Sequence Variants of a Minibinder Against a Molybdopterin Synthase Subunit

A surface that mixes aromatic rings with polar and charged groups poses a chemical problem: a binder must displace water while compensating for the hydrogen bonds that water supplied. The site considered here, on the molybdopterin synthase sulfur carrier subunit from Eubacteriales, is such a surface. All structures and outcomes below are predictions from a structural model, plausible but untested by experiment.

Target sequence: MVGLMEKLNITVNLLGYLMWCPTGRGKEHRLEVDKGAKIADVLNKLNVPPEQIHVILKNGKNVDKNTALSEGDIITVSPVVAGG

Starting binder sequence: SMSAKELIAEAYKIGAQQVEVGMELDEIPEDDREARAEKKAELQKLIDEAEAVAEMAEARLKKEKDPKLRKGLRTVIPQLKLANKLFRKKIAE

Predicted complex (target, then binder):
């Protein structure tokens, strides 16, 4: 019953070279995902290798890739570890 | 020869430069072939530098004993390689 699945609308911001991972390219991606989806599921959709990620922010707060998504979430993903 | 610390720092520097040049390329109109070719040449030079740093980092990792430096090298090597794969694709466009 495909039509019974609830969807969430989220925004993913890809920093650095990650913006060129998705087929469509681009820094900002507005996506519709199934309720219950995790950040890792969305990154796989965008062709972003999870092992290349060093910082994930959910609404400005540091989280891991297994964190569940909520309606209106803004996810920011960076490959670079801060500091030298 | 570069130390592990210097290789790690150089990897981050080249990566930042690649992103900057890649964004500059995206700003150049598709019909301005000469400007795009010049920017692609800049990007190719950075790709070559990143490849050299990755090779040196791989060689250094074989003999590096400090766990913190080993982790840094293992981090930057795959980053340099993925970035190069993505930017080679941009140049081919």
């Amino acid at each position: 019953m495909v039509g019974l699945m609830e969807k969430l609308n989220i925004t993913v911001n890809l920093l650095g070279y990650l913006m060129w991972c998705p087929t469509g390219r681009g820094k900002e991606h507005r996506l519709e995902v199934d309720k219950g989806a995790k950040i890792a599921d969305v990154l796989n959709k965008l062709n972003v290798p999870p092992e290349q990620i060093h910082v994930i922010l959910k609404n400005g707060k540091n989280v891991d890739k297994n964190t569940a998504l909520s309606e209106g979430d803004i996810i920011t993903v960076s490959p670079v570890v801060a500091g030298g | 020869s570069m130390s592990a610390k210097e290789l790690i720092a150089e990897a981050y520097k080249i990566g930042a430069q690649q992103v900057e040049v890649g964004m500059e390329l995206d700003e150049i109109p598709e019909d301005d072939r000469e400007a795009r070719a010049e920017k692609k040449a800049e990007l190719q030079k950075l790709i070559d530098e990143a490849e050299a740093v990755a090779e040196m980092a791989e060689a250094r990792l074989k003999k590096e004993k400090d766990p913190k430096l080993r982790k840094g090298l293992r981090t930057v090597i795959p980053q340099l390689k993925l970035a190069n794969k993505l930017f080679r694709k941009k140049i081919a466009e």

The 93-residue minibinder faces the target mainly through helices 1 and 3. Each design mutates the incumbent, meaning the best binder so far, and is compared with it.

(1) The D26L variant is predicted to bind less tightly than the starting design, which remains the incumbent. In helix 1, binder D26 hydrogen-bonds to target W20. Leucine cannot form that bond, a plausible cause of the loss, although the variant cannot be placed reliably on the target.

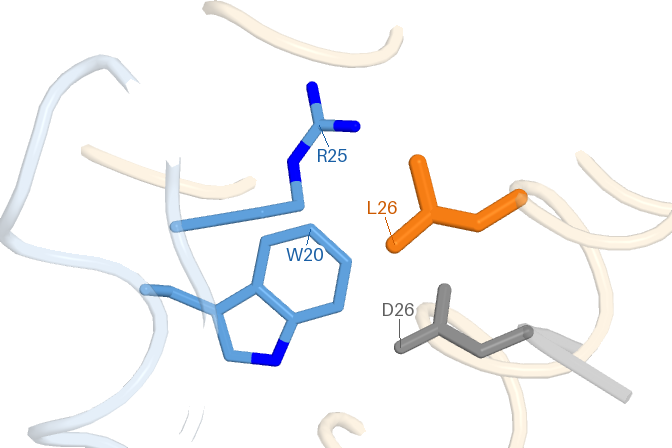
D26L near target W20 and R25, with the old side chain in gray, the new one in orange and target residues in blue. In every panel, a dashed line is a polar contact in that particular model; the discussion ignores those that don't recur across predictions.

(2) Set against the incumbent, L82F binds more tightly in the model and is carried forward. In helix 3, leucine rests against target Y17, P49 and Q52. Phenylalanine keeps these partners and also reaches target C21, suggesting that the larger ring fills the space more completely.

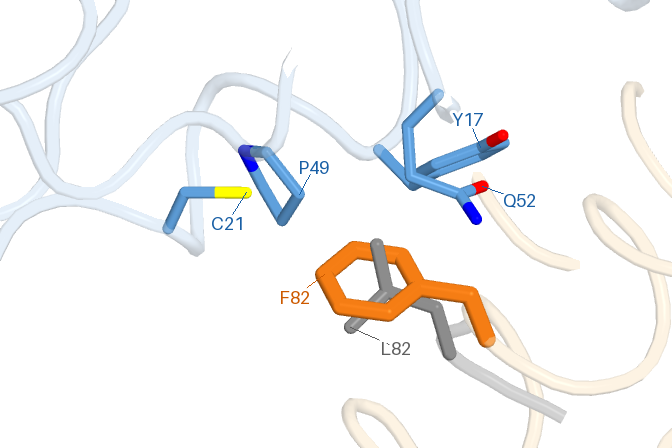
L82F with target Y17, C21, P49 and Q52.

(3) For D26F, we expect weaker binding than the incumbent's. The bound geometry is uncertain, but phenylalanine, like leucine, has no side-chain oxygen to accept the hydrogen bond from target W20.

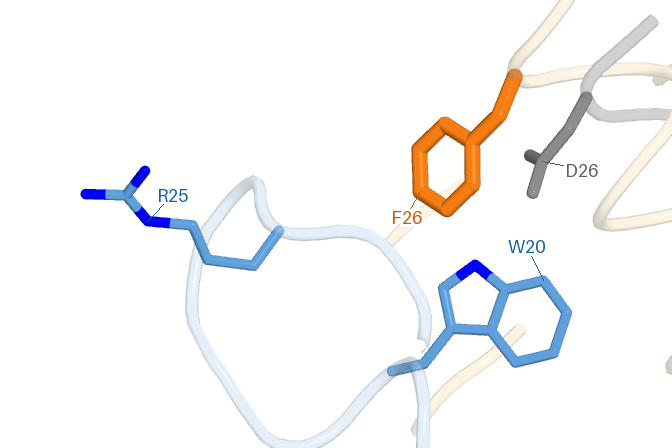
D26F with target W20 and R25.

(4) V19F is predicted to be a far worse binder. In helix 1, valine lies against target G16, Y17 and W20. No dependable arrangement emerges for phenylalanine, whose ring may be too large for so close an approach.

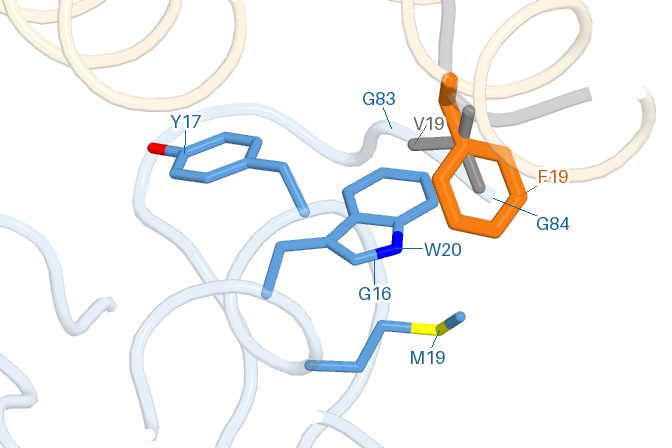
V19F with target G16, Y17, M19, W20, G83 and G84.

(5) The F82I variant shows much poorer predicted binding. Its placement is unresolved, but a shorter, branched side chain probably cannot span target Y17, C21, P49 and Q52 as the ring does.

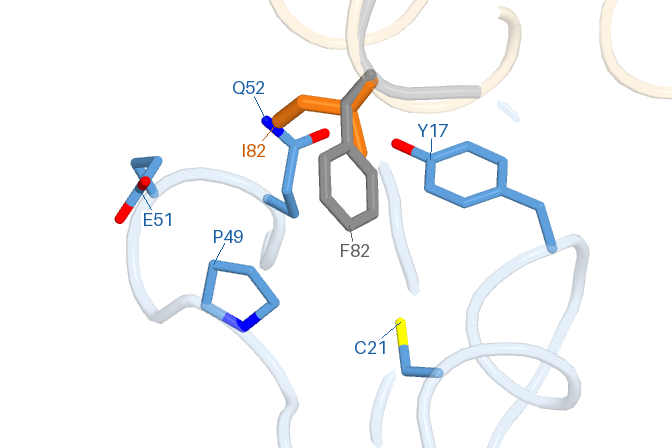
F82I laid onto the earlier design's pose, with target Y17, C21, P49, E51 and Q52.

(6) The M23D variant is computed to bind far less tightly than the incumbent. This helix 1 methionine contacts target M19, W20 and K27, whereas the aspartate variant gives no trustworthy complex. A short carboxylate presumably sacrifices nonpolar packing and is costly to strip of water.

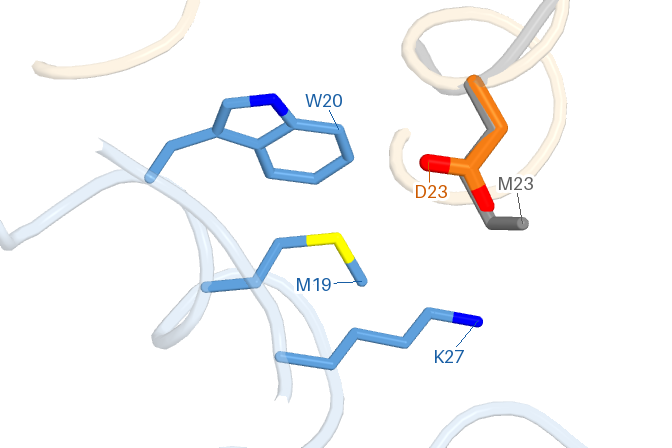
M23D laid onto the earlier design's pose, with target M19, W20 and K27.

(7) Compared with the incumbent, K90L binds far more tightly in the model and is retained. In helix 3, lysine leans on target W20 but holds its positive charge near target R25. Leucine preserves the packing without the charge, while binder D26 gains a salt bridge to R25 and binder L86 reaches W20. Relief of repulsion and these added contacts probably act together.

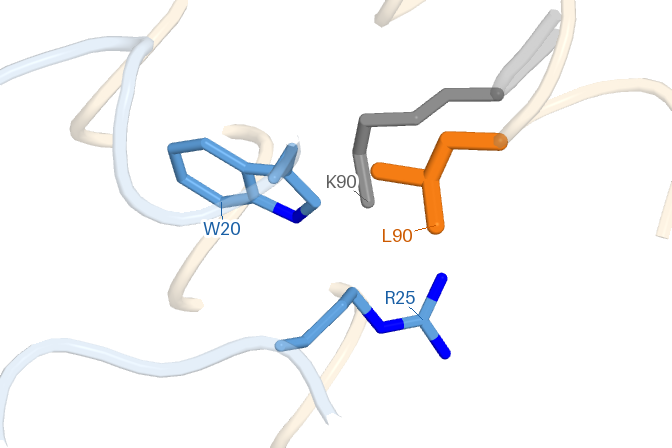
K90L with target W20 and R25.

(8) For P78S, we expect stronger binding, and the mutation joins L82F+K90L in the incumbent. The helix 3 proline only grazes target Q52, whereas serine hydrogen-bonds to it. Binder V19 picks up contact with target Y17, although binder Q79 loses a hydrogen bond to the backbone of target V81. The new bond may explain the gain, perhaps helped by restoring the backbone amide hydrogen that proline lacks.

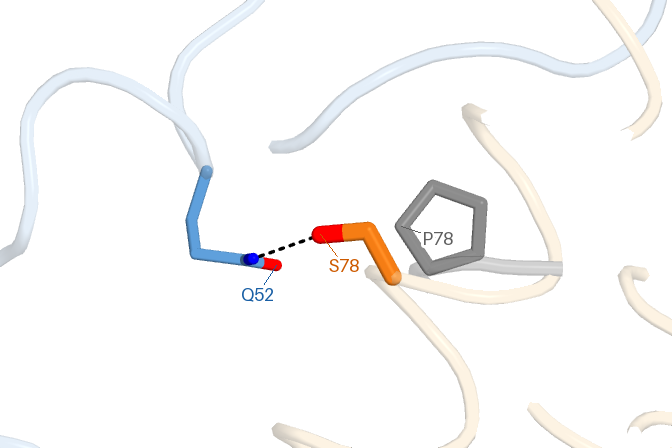
P78S with target Q52.

(9) F82Q is expected to be a much worse binder. Glutamine keeps target Y17 and Q52 but gives up C21 and P49, and binder V19 parts from Y17. Binder Q79 gains packing against target P79 and hydrogen bonds to the target backbone at Q52 and V81, yet these apparently cannot replace the ring's nonpolar coverage.

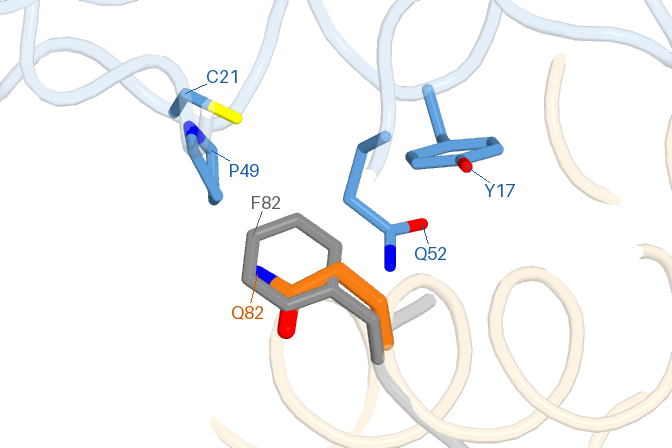
F82Q with target Y17, C21, P49 and Q52.

(10) The Y12V variant shows essentially unchanged predicted binding and is not adopted. In helix 1, tyrosine covers target V80 and V81, while valine reaches only V80. Binder L86 loses target C21, and binder Q79 gains contact with target P79 and a hydrogen bond to the backbone of target Q52. These changes may offset one another.

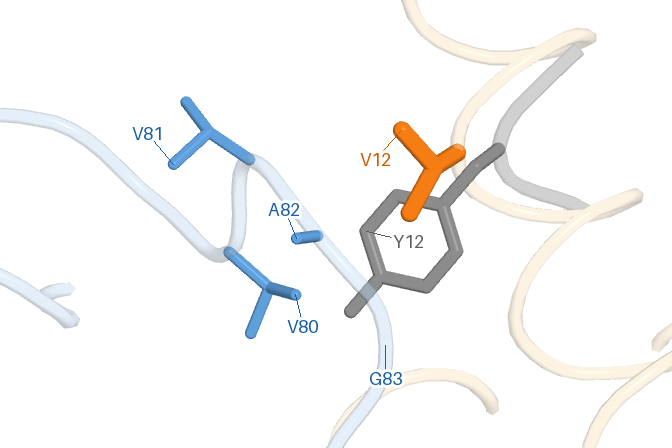
Y12V with target V80, V81, A82 and G83.

(11) The L86V variant is predicted to bind less tightly than the incumbent. From helix 3, leucine spans target Y17, W20 and C21. Valine retains only W20, and binder V19 also loses Y17, so leucine's extra reach appears to matter.

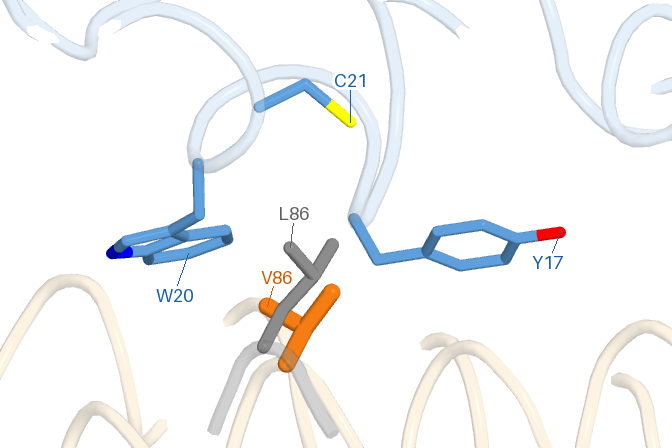
L86V with target Y17, W20 and C21.

(12) Relative to the incumbent, G22K binds far more weakly in the model. This helix 1 glycine scarcely meets target W20. Lysine does pack against it, but binder D26 loses its salt bridge to target R25 and binder L86 loses target C21. Added bulk, and possibly positive charge, seems to disturb the neighbouring interactions.

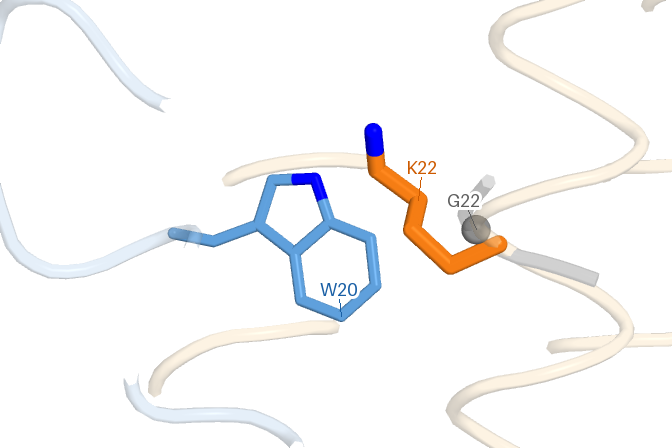
G22K with target W20.

(13) For D26E, we expect binding on a par with the incumbent's, and aspartate stays. Both acids hydrogen-bond to target W20 and form a salt bridge with target R25, suggesting that the carboxylate matters more than the exact chain length.

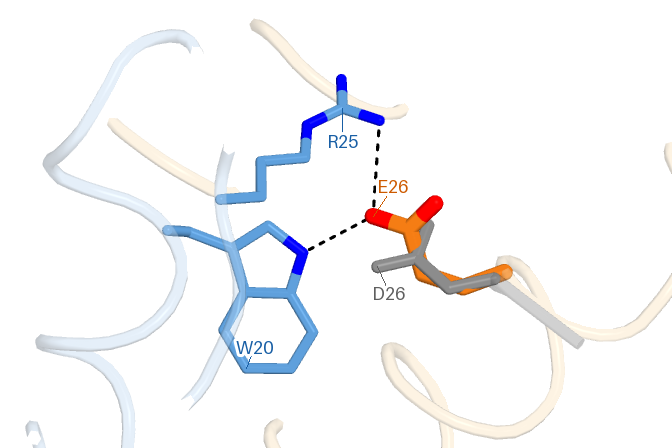
D26E with target W20 and R25.

(14) V19L is predicted to be a much worse binder. Leucine keeps target G16 and W20 but loses Y17, and binder Y12 separates from target V80. Together with V19F, this points to a space that fits valine and resists larger hydrophobic groups.

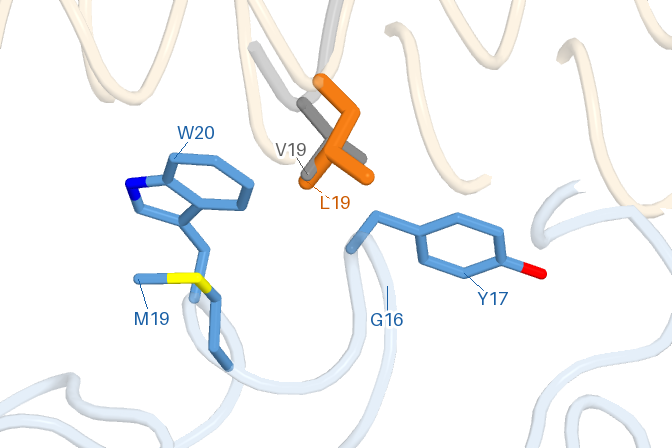
V19L with target G16, Y17, M19 and W20.

(15) The Q79N variant shows about the same computed binding, so the incumbent stands. In helix 3, both amides lie against target Y17. Asparagine adds a hydrogen bond to it, and binder D26 gains packing against target R25. The contacts do not explain why no benefit follows.

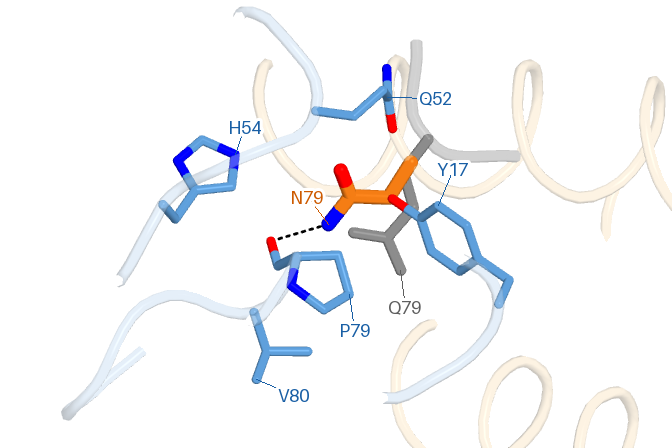
Q79N with target Y17, Q52, H54, P79 and V80.

(16) The G22S variant is modelled as binding less tightly than the incumbent. Where glycine only brushes target W20, serine packs against it and forms a hydrogen bond. However, binder V19 and M23 lose W20, with M23 gaining target K27, and binder D26 exchanges its hydrogen bond to W20 for packing. As with lysine, a side chain here appears to disrupt more than it adds.

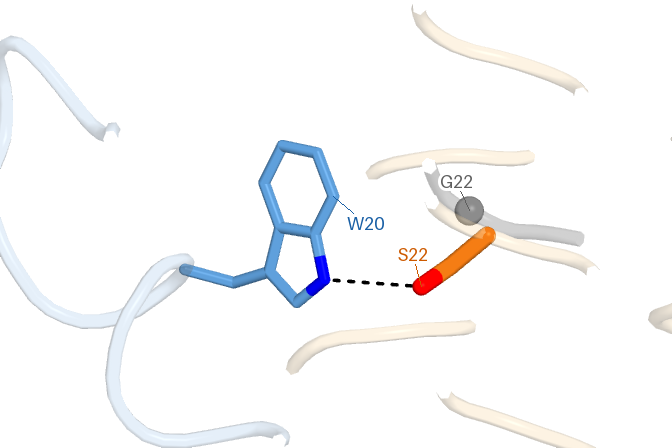
G22S with target W20.

(17) Against the incumbent, D26I is predicted to bind far more weakly. Isoleucine makes only glancing contact with target W20, forfeiting both the hydrogen bond to it and the salt bridge to target R25. The penalty may exceed those of D26L and D26F because the earlier incumbents had no such bridge to lose.

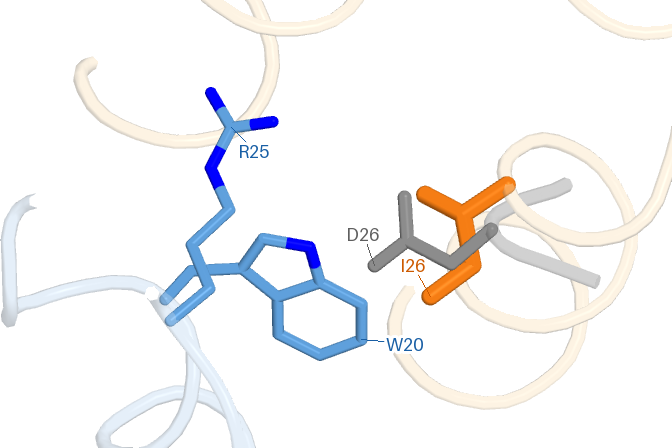
D26I with target W20 and R25.

The best design overall is P78S+L82F+K90L, which has a confidently modelled interface and is predicted to bind far better than the starting design.

Final binder sequence: SMSAKELIAEAYKIGAQQVEVGMELDEIPEDDREARAEKKAELQKLIDEAEAVAEMAEARLKKEKDPKLRKGLRTVISQLKFANKLFRKLIAE

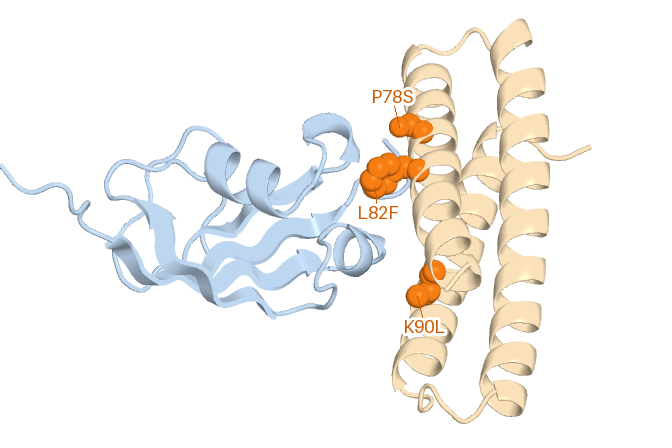
The whole final complex, with the target in pale blue, the binder in pale orange and the side chains of P78S+L82F+K90L as orange spheres.

The predictions favor a closely fitted nonpolar surface around target Y17 and W20, supplied by binder V19, M23, F82, L86 and L90, along with the unvaried A83 and F87. Each tested position has its preference: compact valine at 19, methionine over an acid at 23, an aromatic ring at 82, leucine's reach at 86, and an uncharged hydrophobic group at 90. Glycine at 22 seems to leave W20 the room it needs.

Around this core, the predictions favor a carboxylate at binder position 26 for target W20 and R25, and serine at 78 for target Q52, while binder positions 12 and 79 tolerate the substitutions tried. They disfavor positive charge near target R25 and, on the binder, nonpolar residues at 26, added bulk at 19 or 22, and smaller side chains at 82 or 86.